# Fitting a helical minibinder to the loops of a DUF1573 protein

How does a small helical protein grip a surface where prolines and other nonpolar side chains sit beside charged residues and exposed backbone? The nonpolar parts offer packing, while any polar group that gets covered needs a partner to replace the water it loses. That is the problem posed by this site on a DUF1573 domain-containing protein from Bacteroidota.

Target sequence: MKKFLFTLVGVLFFAAASHAQGKLKFNKMVHDFGKVKEAGVITYNFEVTNVGNAPVVITNAQASCGCTTPEVPKEPIMPGQTKTIKVGYDTKGRVSAFNKTITVISNAENSQEVLTIKGEVLPKSKVSSK

Starting binder, 78 residues: DPYEEFARLLREVFRRNAKEYDEEMERNALEMLRWYEEQARRAGLSEGERREYLRNAFFDILETYYPYFDDPFFFFLL

Predicted complex (target, then binder):
Amino acid sequence: MKKFLFTLVGVLFFAAASHAQGKLKFNKMVHDFGKVKEAGVITYNFEVTNVGNAPVVITNAQASCGCTTPEVPKEPIMPGQTKTIKVGYDTKGRVSAFNKTITVISNAENSQEVLTIKGEVLPKSKVSSK
Amino acid sequence: DPYEEFARLLREVFRRNAKEYDEEMERNALEMLRWYEEQARRAGLSEGERREYLRNAFFDILETYYPYFDDPFFFFLL
């Protein structure tokens, strides 16, 4: 009976694992930098967790403009593991409101997720250039 | 050993069938295969059961990277 029950559990686990799929959960989908003065690159780290039951690899990350630079983990995100996606926005020459997207592509169940950064770049007219 | 067999096949696919060889992608694919091997061992699967489990994992990993391959060369590896 013990051997038969162990065998059944092993078969069920094997079948479930063969259909296992990762799933990404982000700490947030939208980051608002608020009002910032024109200077250099501002950054935010999105936290991503694999809440599924199979490894997830991020195969691509595409920003809506060259002014936005995503840095994604290249290694697999194992079940229960949290990694970061660092997103930079270059404020130089971009005095304006901004709303930019990063499309994160993976082998997860939610294979395409869109992250958003937004804010407003203000002139540095009353700030020293040093 | 089933893990070693599928690991060799993964390396061959990335080195011979990828549009552009990427060592990091190969390493990441092997890391995923290792994770599946660990799950099979924790579940107490026999060598035969582990072989079938890893075969399924191998194809799941290939599907993940499918856009980076030129042809279905791996069909001849089945």

Nothing here is measured in a lab: structures and outcomes alike are computed. Each variant is built on the running best and compared with it, and replacements carry forward only where noted. All replacements are in the binder.

## Helix 3 and the loop beyond it

The E49K, N56W, Y65W variant is predicted to associate less readily than the running best, here the starting design. On helix 3, the new tryptophans turn glancing contacts with the target's Ser18 and Val57 into packing, while Lys49 gives up glutamate's faint touch on target Phe14. Extra packing is no guarantee of improvement.

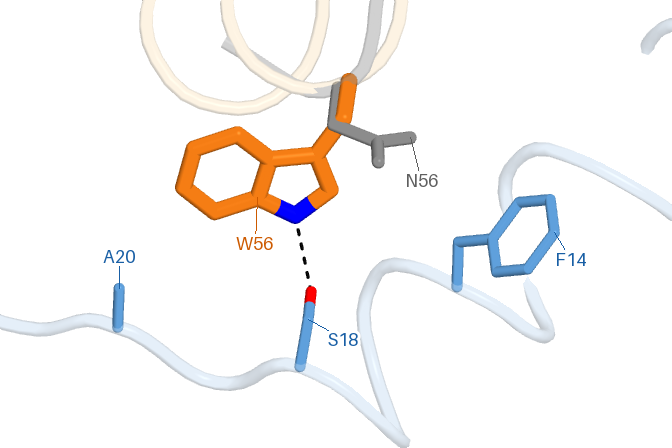
N56W near target Phe14, Ser18 and Ala20, with the old binder overlaid on the new pose: old side chain gray, new one orange, target residues blue. Only one of the repeated predictions is pictured each time, with dashes for its possible hydrogen bonds; the discussion ignores those that don't recur across predictions.

Against the target, the Y68L form performs on a par with the running best in the prediction. Tyr68, in a binder loop, hydrogen-bonds to the backbone of target Thr59, whereas leucine only brushes that residue. The bond appears dispensable here.

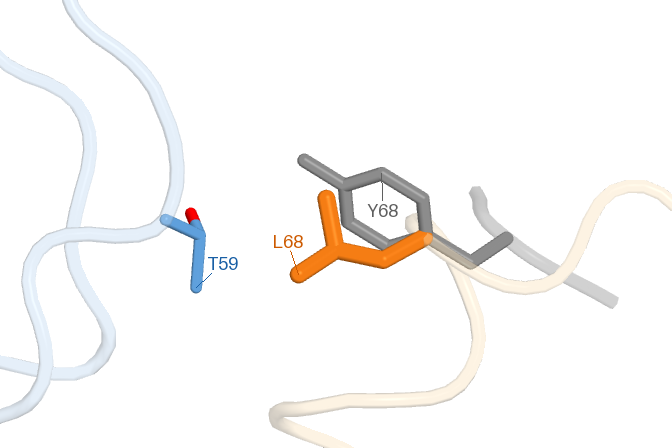
Y68L beside target Thr59.

## Helix 2 and its neighbors

The W35M, Y53F variant is a far weaker predicted binder. Trp35 on helix 2 spreads its ring across target Ala54, Pro55, Met78 and Pro79, and Tyr53 on helix 3 rests on target Phe14 and Ala17. The variant has no reliable placement, and the cost cannot be divided between the lost indole and the lost hydroxyl.

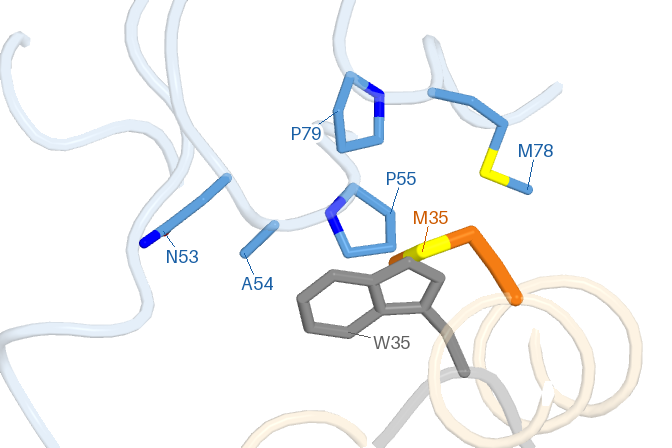
W35M among target Ala54, Pro55, Met78 and Pro79.

The N28V variant is expected to associate less readily. Asn28 on helix 2 lies against target Pro76 and hydrogen-bonds to the backbone of Lys74. Valine keeps the proline contact and adds target Val57, but its side chain cannot make that bond, the likely source of the loss.

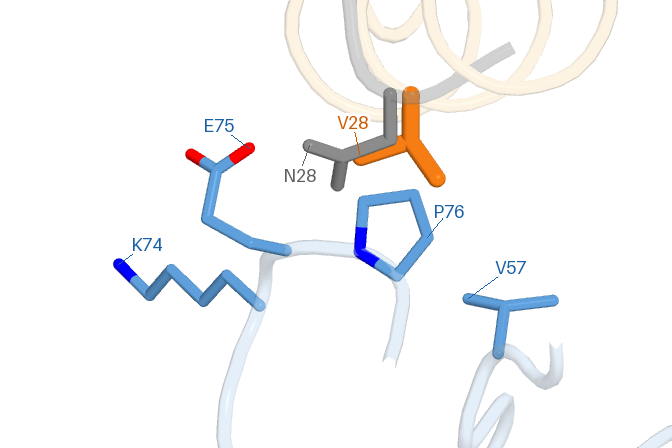
N28V with target Val57, Lys74 and Pro76.

The Q39R form performs far worse in the model. Gln39, further along helix 2, packs against target Phe13, and with arginine the complex becomes uncertain. A longer, charged side chain may suit this nonpolar neighbor poorly, though one contact hardly explains so large a drop.

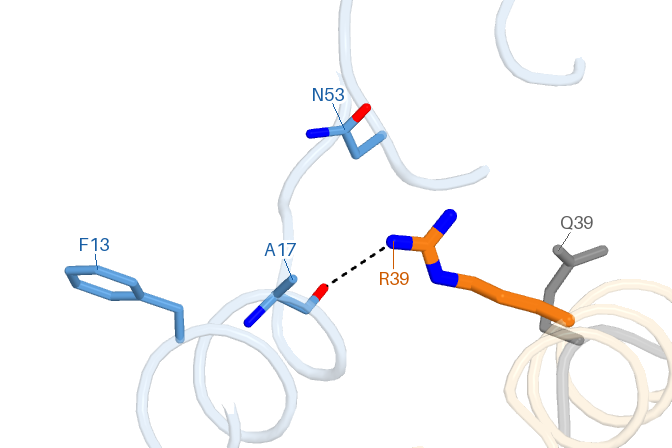
Q39R near target Phe13, Ala17 and Asn53.

Set against the running best, the W35Q, T64L variant is a much weaker predicted binder. Glutamine replaces the broad ring over the target's prolines, and leucine removes the hydroxyl that lets Thr64, on helix 3, hydrogen-bond to target Asn107. No trustworthy pose emerges, and either replacement could be responsible.

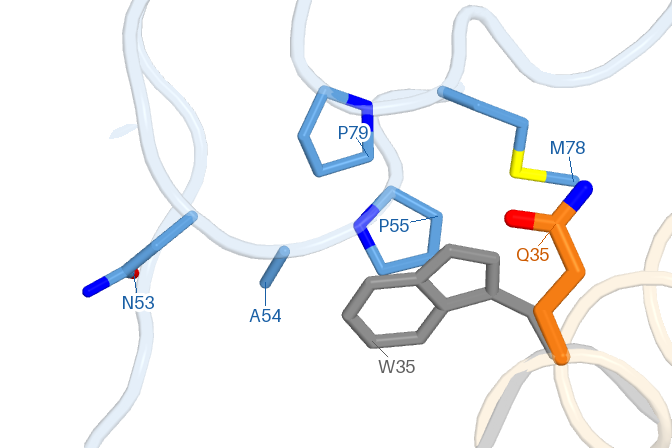
W35Q laid onto the earlier pose, near target Pro55, Met78 and Pro79.

The E52L, Y65L variant is computed to associate far less readily. Both positions are on helix 3, where Glu52 leans on target Phe14 and Tyr65 grazes Val57. Leucine looks reasonable beside either, yet the binder cannot be placed with confidence, which these modest contacts leave unexplained.

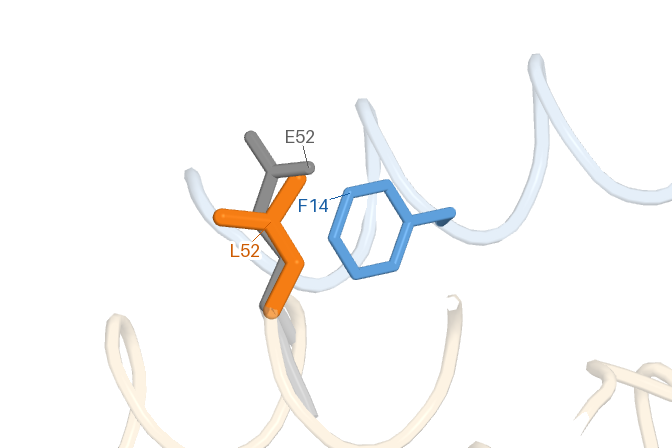
E52L laid onto the earlier pose, beside target Phe14.

The M32Y, A43N form is predicted to perform worse. On helix 2, flexible Met32 fits against target Pro55 and Pro76, and small Ala43 meets Phe13. A rigid ring or a larger polar group could crowd these spots, but the modelled complex is too uncertain to say.

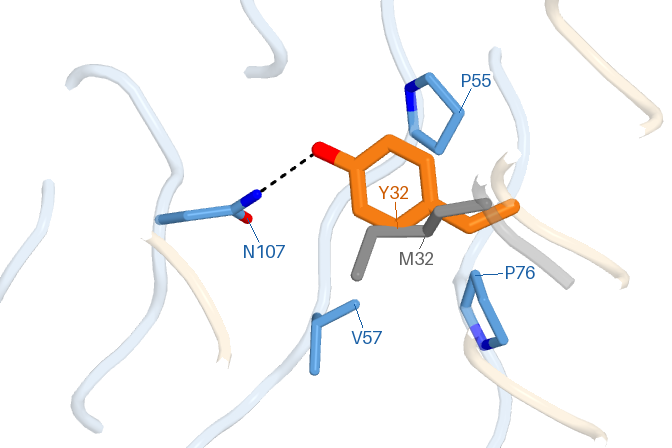
M32Y with target Pro55, Val57 and Pro76.

## The face toward the target's Lys74–Pro79 loop

The E31L, F75N variant is a stronger predicted binder and becomes the running best, with both replacements kept. Glu31 on helix 2 lay against target Pro76 and Met78; leucine packs on Glu75 and Pro76, and binder Tyr68 gains packing on Thr59. Removing an acid near the target's Glu75 plausibly helps. Position 75 of the binder, on helix 4, has no steady contact before or after, but it may still contribute.

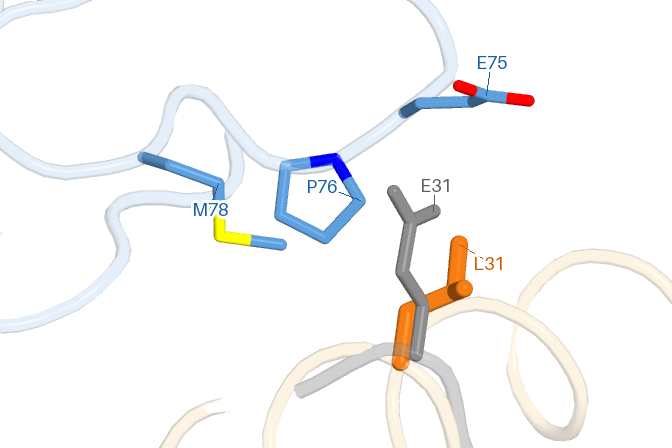
E31L with target Glu75, Pro76 and Met78.

The V13I, N28D variant is expected to associate less readily than this new running best. Position 13 on helix 1 has no lasting target contact either way. Aspartate keeps Pro76 but loses the Lys74 backbone bond, consistent with its lack of a side-chain donor. Binder Glu24 and Leu31 also lose their packing on this loop.

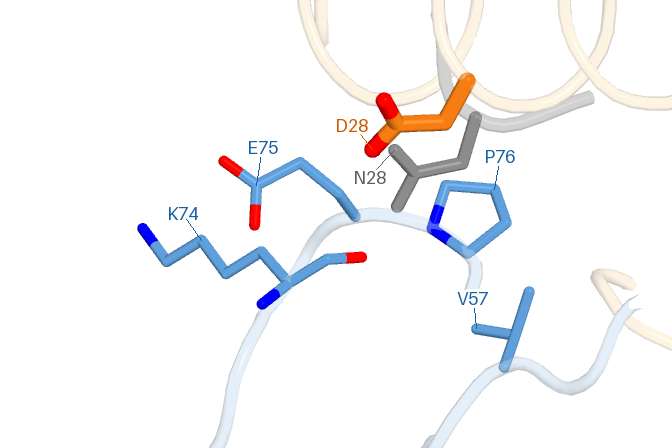
N28D near target Lys74, Glu75 and Pro76.

The W35I form performs far worse in the prediction and yields no dependable pose. This time the tryptophan is replaced alone. Isoleucine is hydrophobic too, so the patch from target Ala54 to Pro79 probably needs the breadth of the flat indole ring.

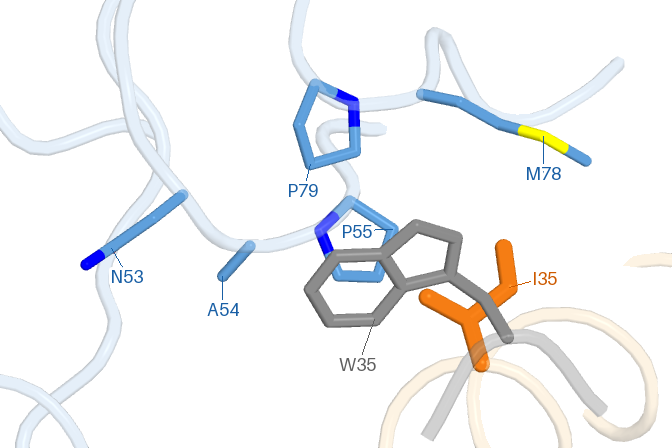
W35I among target Ala54, Pro55, Met78 and Pro79.

The N28D, L31E variant is a far weaker predicted binder. Asp28 packs on target Glu75 and Pro76 without the backbone bond, and Glu31 retains only Met78. Binder Glu24 and Tyr68 lose contacts too. The drop exceeds that of the earlier N28D variant, suggesting that a second acid near the target's Glu75 compounds the problem.

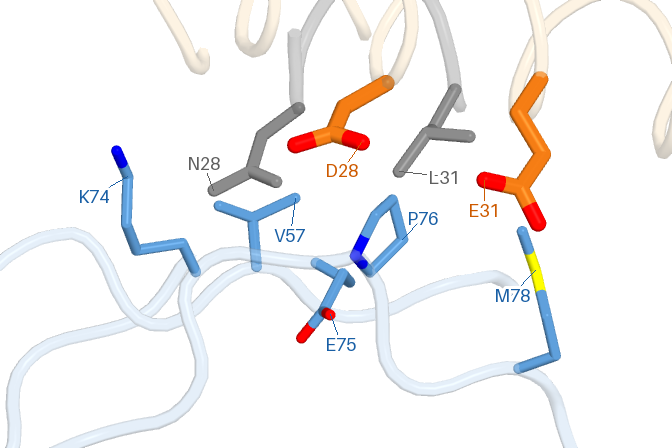
N28D and L31E near target Lys74, Glu75, Pro76 and Met78.

The L31F, W35F, A57I variant is modelled to associate far less readily, with no clear placement. Phenylalanines replace both the leucine on target Glu75 and Pro76 and the neighboring tryptophan, while position 57 on helix 3 had no steady contact to lose. The smaller ring at 35 is a suspect, but is not tested alone.

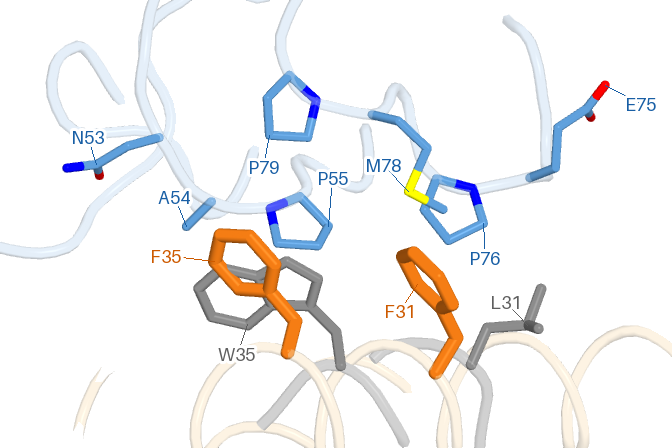
W35F and L31F near target Pro55, Glu75, Pro76 and Met78.

The E24D, R27Q, L31F form is predicted to perform far worse. All three sit on helix 2. Shorter Asp24 only skims target Lys74, where glutamate packed, and position 27 remains without steady contact. Phe31 trades target Glu75 for Met78 while keeping Pro76. Reach and shape may both matter along this edge.

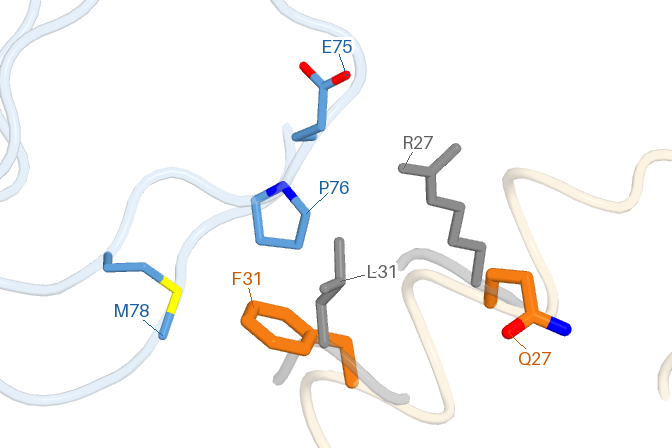
L31F and R27Q near target Glu75, Pro76 and Met78.

## Around the target's Pro55 and Val57

The Y36K, Y68P variant is a much weaker predicted binder. Tyr36 on helix 2 packs against target Pro55, whereas lysine merely grazes it and Ala54. Pro68 loses hold of target Thr59, and binder Met32 loses its contact with Val57. Since leucine was tolerated at 68 earlier, the lost ring at 36 or proline's backbone constraint seems likelier to blame than the missing hydrogen bond.

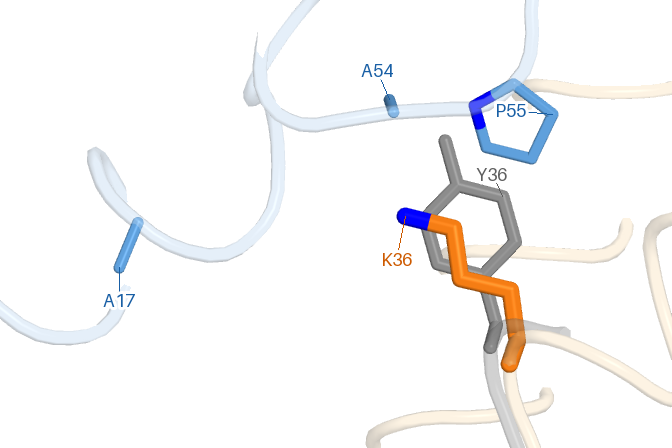
Y36K near target Ala17, Ala54 and Pro55.

The N28Q variant is computed to associate about as readily as the running best and is not kept. Glutamine preserves the Lys74 backbone bond and Pro76 packing and adds target Val57, although the pose shifts and binder Tyr68 leaves Thr59. Together with the valine and aspartate results, this points to the amide as the useful feature.

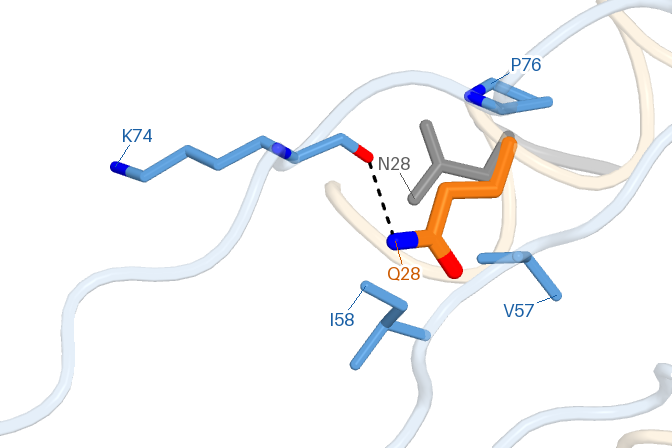
N28Q with target Val57, Lys74 and Pro76, the old binder overlaid on the new pose.

The E24R, M32E, Y36M form performs far worse in the model, with no credible pose. Arginine brings a positive charge toward target Lys74, glutamate puts an acid where methionine covered Pro55, Val57 and Pro76, and Met36 removes a ring from Pro55. Each is a plausible liability.

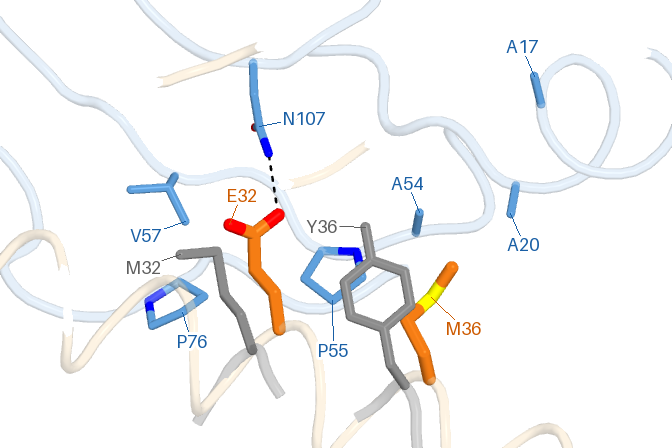
M32E and Y36M near target Pro55, Val57 and Pro76.

## The edges by the target's Lys74 and Asn107

The E24Q variant is a stronger predicted binder and becomes the running best. Glutamate packed on target Lys74, while glutamine only lightly touches Lys74 and Glu75, so added packing does not explain the gain. Dropping a negative charge near Glu75 while keeping the side chain's length may be what helps.

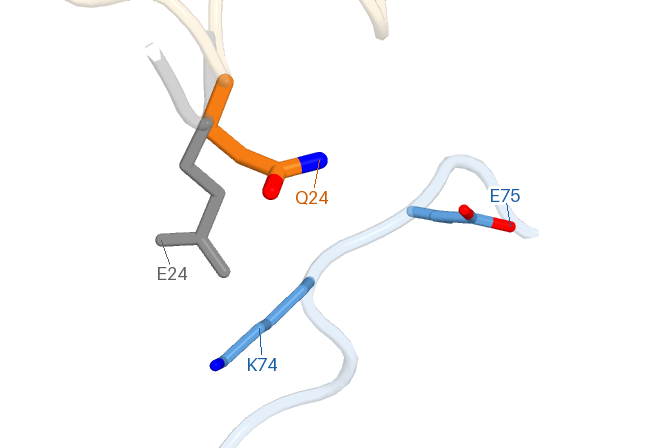
E24Q beside target Lys74 and Glu75.

The Y21D, T64I, Y68F variant is predicted to associate more readily, and all three replacements are kept. Ile64 packs on target Asn107 without threonine's hydrogen bond, Phe68 lets go of Thr59, and loop position 21 has no steady contact in either form. The pose shifts, and the contacts do not reveal which replacement helps.

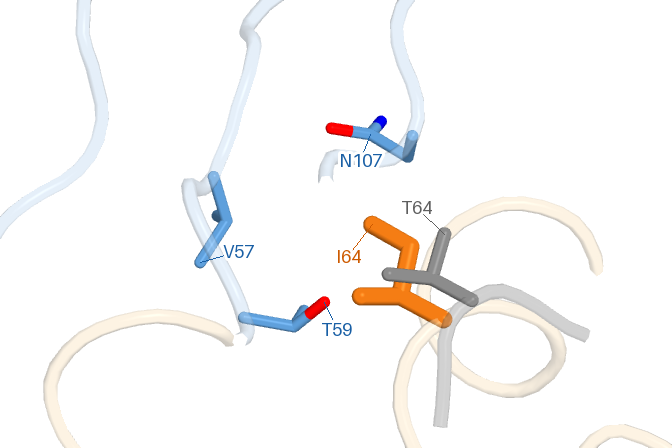
T64I near target Val57, Thr59 and Asn107.

## What this target wants

That last variant is the overall best. It carries Y21D, E24Q, E31L, T64I, Y68F and F75N, has a confidently modelled interface, and is predicted to bind far better than the start.

Final binder: DPYEEFARLLREVFRRNAKEDDEQMERNALLMLRWYEEQARRAGLSEGERREYLRNAFFDILEIYYPFFDDPFFNFLL

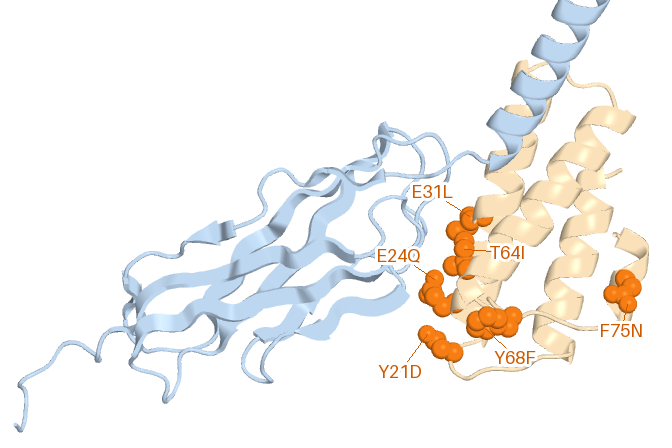
The final complex, target pale blue and binder pale orange, with side chains that differ from the start as orange spheres.

The predictions favor an interface carried by the binder's helix 2. They want tryptophan at 35, spanning target Ala54, Pro55, Met78 and Pro79, and an amide at 28 to bond with the Lys74 backbone. Neutral glutamine is preferred to glutamate at 24. Leu31, Met32 and Tyr36 supply nonpolar cover for the target's prolines, and Ile64 packs on Asn107, though these four were only changed alongside other positions. The hydrogen bonds to target Thr59 and Asn107 appear optional.

The same predictions argue against shrinking Trp35, removing the donor at 28, placing acids near the target's Glu75, or putting arginine at 39, even though Gln39 is not among the final contacts.